# Designing a nanobody against DnaJ

The target is the molecular chaperone DnaJ from Betaproteobacteria.

Target sequence: MRKIVALTITLFLFAALHANSDELNSGKGVGFKTVDDALAFLKTKASVTFTVTKPDGWIIANDSAPFTIWSFTPEGHYAYPAVVKRELKQNEKGEVSIEMTALCQAQKEPCDRLIKEFQDMNNKARKNVQDNLNK

Starting nanobody, numbered sequentially along its chain: QVQLVESGGGLVQAGGSLRLSCVVSGSISFVSIMGWYRQAPGKQRELVAAIFPNGSTFYVDSVKGRFTISKDNAKKTVYLQMNSLKPEDTADYFCNLILDPPGSRNVWGQGTQVTVSS

The two are predicted to dock like this:
Amino acid sequence: MRKIVALTITLFLFAALHANSDELNSGKGVGFKTVDDALAFLKTKASVTFTVTKPDGWIIANDSAPFTIWSFTPEGHYAYPAVVKRELKQNEKGEVSIEMTALCQAQKEPCDRLIKEFQDMNNKARKNVQDNLNK
Amino acid sequence: QVQLVESGGGLVQAGGSLRLSCVVSGSISFVSIMGWYRQAPGKQRELVAAIFPNGSTFYVDSVKGRFTISKDNAKKTVYLQMNSLKPEDTADYFCNLILDPPGSRNVWGQGTQVTVSS
């Protein structure tokens, strides 16, 4: 039940990670069959700006229409190739949330680890100051 | 690693204005999405405005029309112009990267306090 309510995000993540290409073709995932296809498409989109992180070499595609960040794992990363799509949403109170989906073409365990790292990072960005007193 | 220094806060009467600055330094180039956040006592830090590398801007509804985010890439500085300030804008204000990938080594700065009296 709880997984089903959170599943618009988590189910997309699991389905994409387990390489069910039919789910990707249903329009629920990142919208591409392969990471290379996603990257190639974004390179044609005028609203997208690319950066490469240092020293790790991630390719980051920042899209302003809609406000979305695409994070591509670099060659040599434990979950290569993969892309994580994070769309910025605003609720009725004006609070910002992250809608996350992924396409990971690595093995199951590395892909699950990648998704957990993003989930942990997103949660830390929202953590209040009180939790940081426990260093 | 990215380092962030916020400044420009202070005490201001309702209806007043302040301009916040955020100087960004470190080994990562100044090409990420930058955001201003605020945190009132006992509350979670919340995003209030963002600026994309191409200059596109995003605002939460409570500040639209009153706040303006901007940047100067040459100075590696992000600004928040705050006009028509209200007591509910009272908070510590922080800048940071938005939606950075895992392994980013940025940390929050000390922030800058904005206090709006009625």
């Amino acid at each position: 039940m709880r997984k089903i309510v959170a599943l618009t995000i988590t189910l997309f993540l699991f389905a994409a990670l387990h390489a069910n290409s039919d789910e990707l073709n249903s329009g629920k995932g990142v919208g591409f069959k392969t990471v290379d296809d996603a990257l190639a498409f974004l390179k044609t989109k005028a609203s997208v700006t690319f950066t490469v992180t240092k020293p790790d070499g991630w390719i980051i595609a920042n899209d302003s229409a809609p406000f979305t960040i695409w994070s591509f794992t670099p060659e040599g990363h434990y979950a290569y190739p993969a892309v994580v799509k994070r769309e910025l949403k605003q609720n009725e109170k004006g609070e910002v949330s992250i809608e996350m989906t992924a396409l990971c073409q690595a093995q199951k365990e590395p892909c699950d680890r990648l998704i957990k790292e993003f989930q942990d990072m997103n949660n830390k960005a929202r953590k209040n100051v009180q939790d940081n007193l426990n260093k | 690693q990215v380092q962030l220094v916020e400044s420009g806060g202070g005490l201001v009467q309702a209806g007043g204005s302040l301009r916040l600055s955020c100087v960004v330094s470190g080994s990562i180039s100044f090409v990420s999405i930058m955001g201003w956040y605020r945190q009132a006592p006992g509350k979670q830090r919340e995003l209030v405005a963002a600026i994309f590398p191409n200059g596109s801007t995003f605002y939460v509804d409570s500040v639209k029309g009153r706040f303006t985010i901007s940047k100067d890439n040459a100075k590696k500085t992000v600004y928040l112009q705050m006009n028509s300030l209200k007591p509910e804008d009272t908070a510590d204000y922080f800048c940071n990267l938005i939606l950075d990938p895992p392994g980013s080594r940025n940390v929050w700065g000390q922030g800058t306090q904005v206090t709006v009296s009625s």

All structures and binding outcomes here are computed predictions, and none comes from an experiment.

## 1. F58→Y

The nanobody's F58, in CDR2, rests against target F67 and V96. What does adding a hydroxyl with F58→Y do?

Prediction: Computed binding goes down, and the parent sequence stays. The mutant cannot be placed reliably, so we can only suspect that a polar group suits this hydrophobic patch poorly.

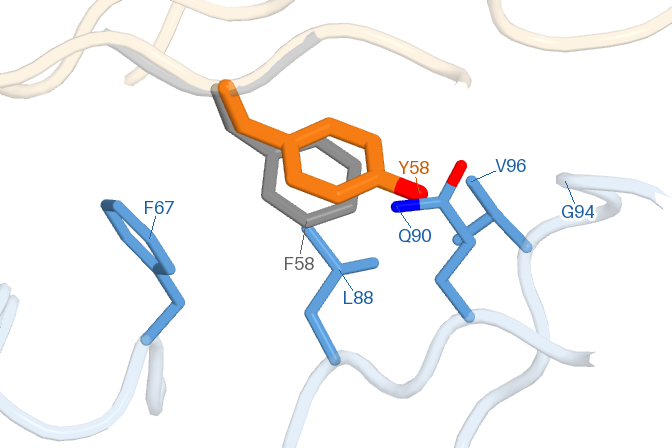
F58→Y laid onto the parent's pose near target F67 and V96, with the old side chain gray, the new one orange and target residues blue. The close-ups each come from a single predicted structure, whose polar contacts are dashed; some don't hold up in repeat predictions, and the text doesn't count them.

## 2. I33→P

In CDR1, I33 contacts target N62 and I69. How does I33→P fare?

Prediction: The modelled interface improves, and this mutant becomes the parent sequence. Proline keeps both contacts, while binder F52 gains target I69 and binder S56 gains target F67. A stiffer backbone may help seat neighbouring CDR2.

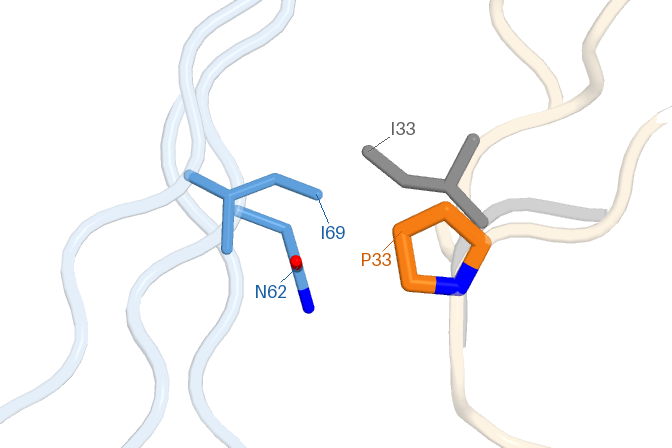
I33→P beside target N62 and I69.

## 3. S56→T and P101→T

CDR2's S56 hydrogen-bonds to target S64 and touches F67, while CDR3's P101 lies against target W58 and I60. What if both become threonine?

Prediction: Predicted affinity decreases sharply, and neither mutation is kept. No dependable pose emerges to show which is responsible.

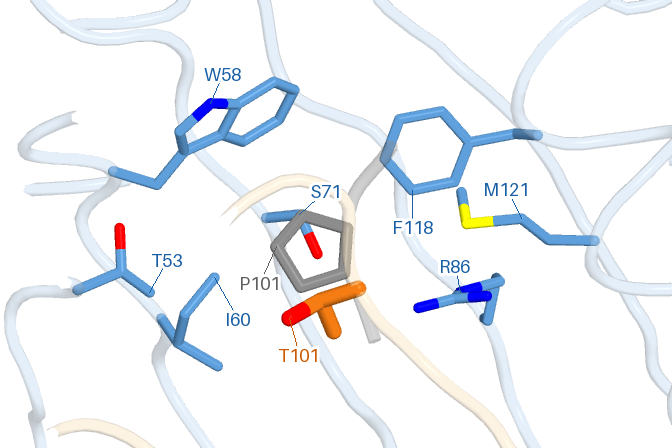
P101→T with target W58, I60 and their neighbours.

## 4. P101→V

Suppose only the binder's P101 changes. What does P101→V offer its partners, target W58 and I60?

Prediction: The mutation is predicted to impair binding, so proline stays. Valine reaches target W58 but loses I60. Since valine is also hydrophobic, the shape or rigidity of proline's ring probably matters.

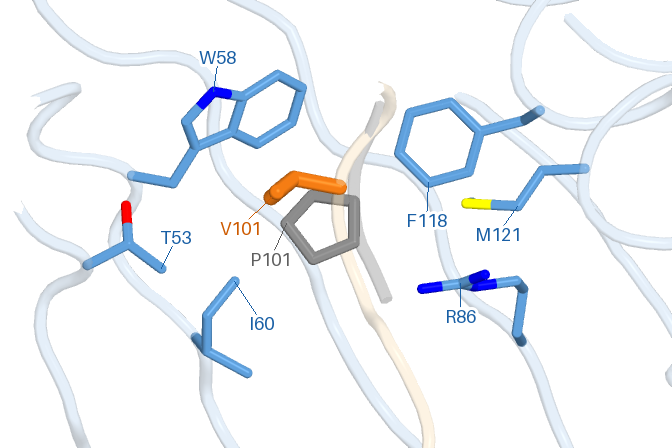
P101→V near target W58, I60 and F118.

## 5. P102→F

Next along CDR3, P102 nestles among target W58, E117, F118 and M121. What happens with the larger ring of P102→F?

Prediction: Computed binding goes down steeply, and the parent sequence stands. Phenylalanine touches target T53 and W58 but none of the three helix residues, and binder L99 loses target L88. The ring seems too large for proline's niche.

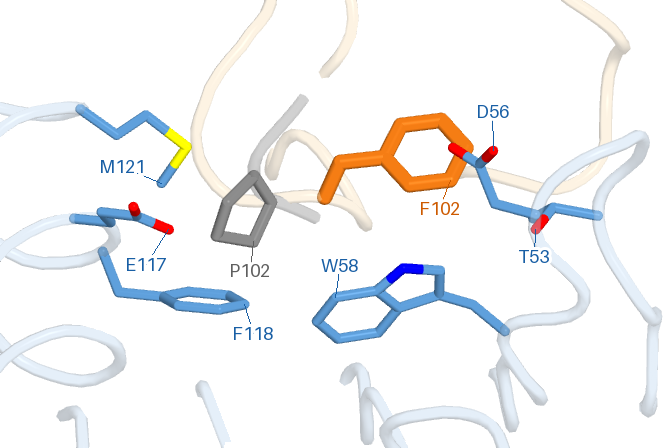
P102→F among target T53, W58, E117, F118 and M121.

## 6. L99→E and P102→V

CDR3's L99 contacts target I69, R86, L88 and I98, and its backbone hydrogen-bonds to R86. Binder P102 bridges target W58 and the helix. What follows from L99→E with P102→V?

Prediction: Predicted affinity is far lower, and both mutations are dropped. There is no trustworthy pose. Burying a charge among hydrophobic residues could be costly even beside target R86, but the valine may contribute too.

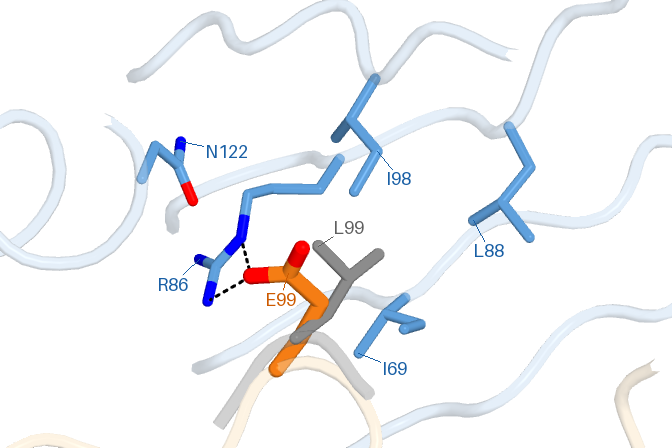
L99→E with target I69, R86, L88 and I98.

## 7. N54→S and L99→S

CDR2's N54 hydrogen-bonds to target S64, and binder L99 sits among target I69, R86, L88 and I98. How do serines at both positions compare?

Prediction: The modelled interface deteriorates, so the parent sequence is retained. S54 only grazes target T49 and S64. S99 keeps target I69 and the backbone bond to R86 but gives up the remaining packing. Binder S56 also loses its bond to target S64, so lost packing and lost hydrogen bonds are both plausible causes.

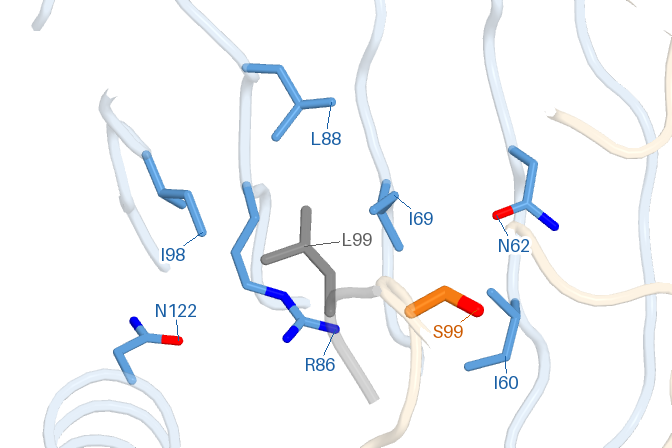
L99→S facing target I69, R86, L88 and I98.

## 8. P101→E and P102→A

Together, these CDR3 prolines cover target W58, I60, E117, F118 and M121. What comes of pairing P101→E with P102→A?

Prediction: The pair is predicted to impair binding severely and is discarded. The pose shifts, leaving E101 brushing target T53 and M121, and A102 touching only target W58. Binder L99 loses its backbone bond to target R86, which suggests that one or both prolines hold the loop in position.

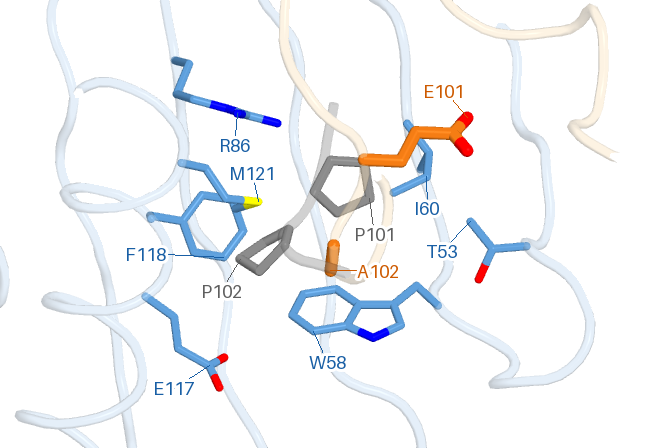
P101→E and P102→A near target T53, W58, I60 and M121.

## 9. F52→S

CDR2's F52 spreads across target D63, F67, I69 and L88. What does shrinking it with F52→S do?

Prediction: Predicted affinity increases, giving a new parent sequence. Serine retains only target F67, but binder A50, S56 and I98 gain contacts with target F67, S64 and L88, respectively. Two hydrogen bonds to target S64 disappear. Removing the ring may let its neighbours settle closer, outweighing those losses.

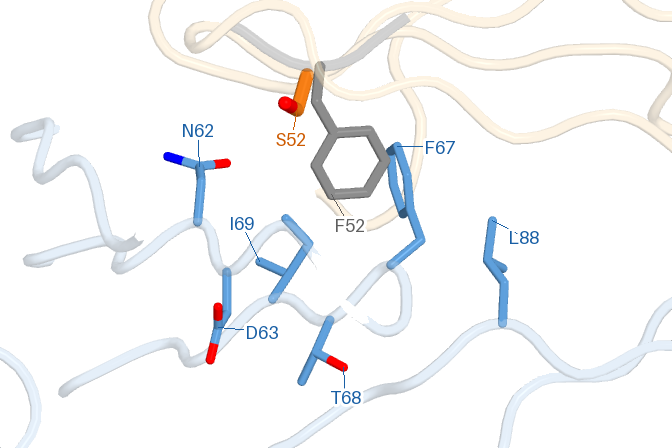
F52→S beside target D63, F67, I69 and L88.

## 10. I98→L and S104→G

In CDR3, the binder's own I98 touches target L88, and S104 just reaches target M121. Where do I98→L and S104→G lead?

Prediction: Computed binding goes up, and both mutations carry forward. L98 only skims target F67 and L88, and G104 has no lasting contact. Elsewhere, binder V31 gains target V52 and T53, and binder N54 hydrogen-bonds to the backbone of target N62. The mutated residues' contacts do not explain the gain, which may be indirect.

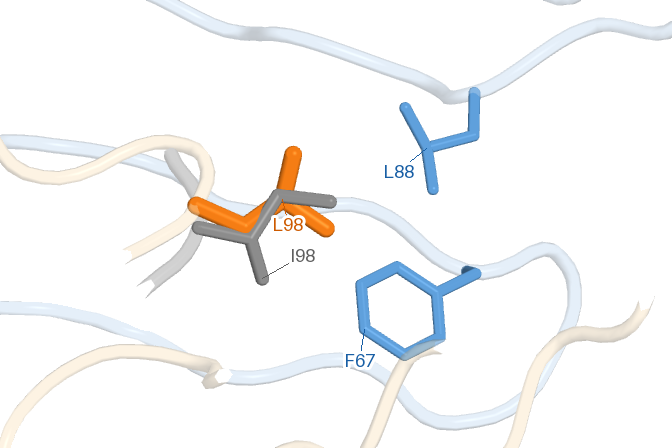
I98→L next to target F67 and L88.

## 11. P33→L and R105→N

Binder P33 now touches target F67 and I69, while CDR3's R105 leans on target T53 and forms a salt bridge with D56. What should we expect from P33→L with R105→N?

Prediction: The modelled interface deteriorates greatly, and neither is adopted. L33 keeps proline's partners, but N105 makes no stable contact, and binder V31 loses target V52, T53 and a backbone bond to T51. The missing salt bridge, a disturbed CDR1 or both could be responsible.

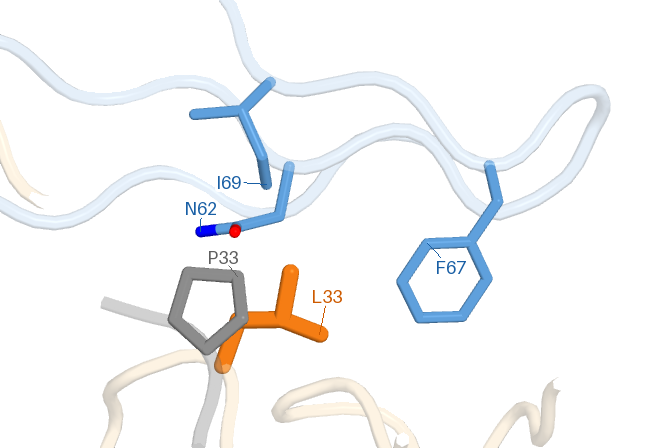
P33→L with target N62, F67 and I69.

## 12. I28→S and S52→L

CDR1's I28 has no consistent target contact, and CDR2's S52 touches target F67. How do I28→S and S52→L play out?

Prediction: Predicted affinity is higher, and both join the parent sequence. S28 stays out of contact, while L52 meets target N62, S64 and F67. Framework L47 and V60 gain target L88 and V96, respectively, although binder V31 loses contacts. Leucine may fill the space better than serine without phenylalanine's bulk, but a contribution from S28 cannot be excluded.

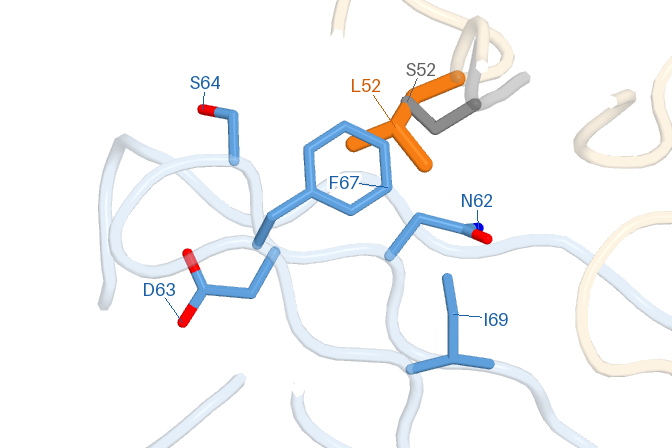
S52→L among target N62, S64 and F67.

## 13. V31→K

CDR1's V31 rests on target T51. What does the long, charged side chain of V31→K bring?

Prediction: Computed binding is essentially unchanged, and the parent sequence keeps valine. Lysine hardly reaches target T51, suggesting that this contact contributes little.

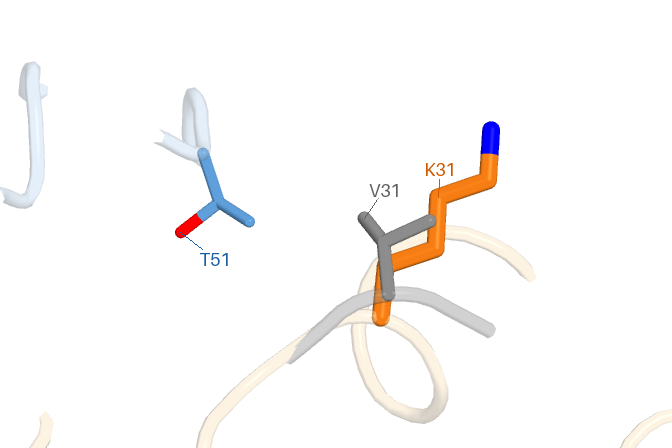
V31→K beside target T51.

## 14. S56→I and L99→T

Binder S56 now grazes target S64 and F67, while L99 still contacts target I69, R86, L88 and I98. What results from S56→I with L99→T?

Prediction: Predicted affinity decreases greatly, and the mutant is set aside. Its pose is uncertain. Short, polar threonine may underfill leucine's pocket, though its effect cannot be separated from that of I56.

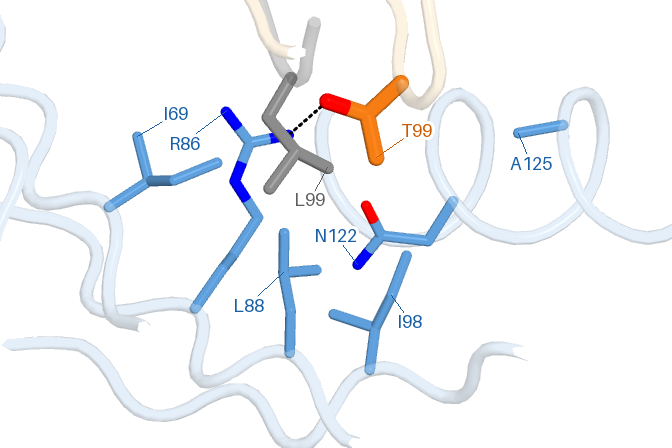
L99→T near target I69, R86, L88 and I98.

## 15. L52→I and L99→V

Binder L52 touches target N62, S64 and F67, and L99 touches target I69, R86, L88 and I98. Both stay hydrophobic in L52→I and L99→V, so what happens?

Prediction: Computed binding goes down markedly, and both leucines stay. I52 keeps the same partners, but V99 loses target L88, I98 and the backbone bond to R86. Binder P101 also loses target T53 and I60. The contacts point toward valine's shorter reach, although neither mutation is tested alone.

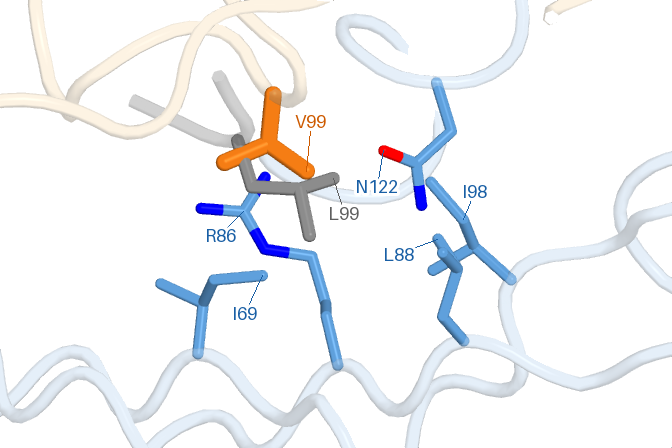
L99→V with target I69, R86, L88 and I98.

## 16. L52→S and P53→S

In CDR2, L52 meets target N62, S64 and F67, and P53 meets target T51 and N62. What if both become serine?

Prediction: Predicted affinity is lower, leaving the parent sequence in place. S52 retains only target F67, and S53 trades its packing for a hydrogen bond to target N62. That bond apparently fails to repay the lost nonpolar contact.

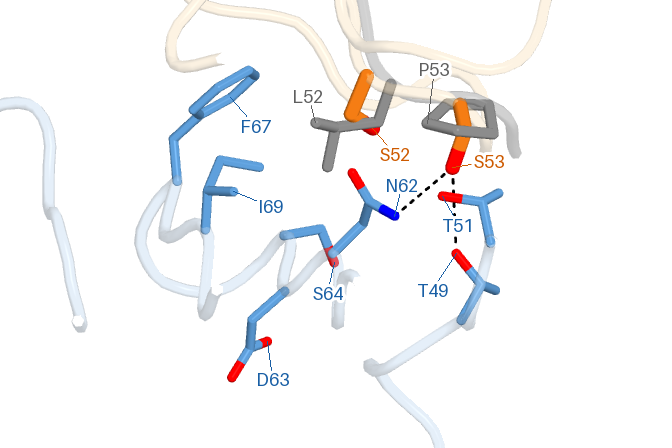
L52→S and P53→S near target T51, N62, S64 and F67.

## What does this target want from a binder?

The best design carries I28→S, I33→P, F52→L, I98→L and S104→G. Its predicted affinity is far higher than the starting nanobody's, and its interface is modelled with confidence.

Final sequence: QVQLVESGGGLVQAGGSLRLSCVVSGSSSFVSPMGWYRQAPGKQRELVAAILPNGSTFYVDSVKGRFTISKDNAKKTVYLQMNSLKPEDTADYFCNLLLDPPGGRNVWGQGTQVTVSS

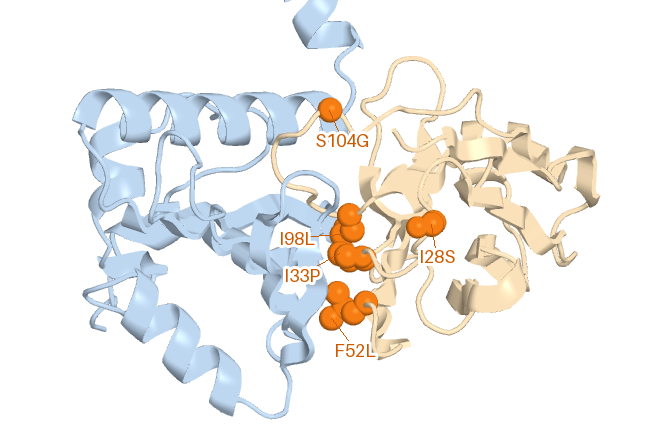
The final complex, with the target pale blue, the binder pale orange and side chains that differ from the start as orange spheres.

The predictions favor a closely fitted, largely nonpolar CDR3. Leucine at binder position 99 reaches target I69, L88 and I98 while its backbone bonds to R86. Prolines at 101 and 102 fit against target W58, I60 and the helix bearing F118 and M121. Binder R105 adds a salt bridge to target D56, although the evidence for both L99 and R105 comes from paired mutations.

Around target F67 and I69, the predictions favor proline at binder position 33, leucine at 52 and phenylalanine at 58, with P53 nearby on target N62. Binder position 31 appears more tolerant.

They argue against shortening or charging position 99, replacing either CDR3 proline, adding a hydroxyl at 58 and keeping phenylalanine at 52. In these models, a side chain needs the right shape as well as hydrophobicity.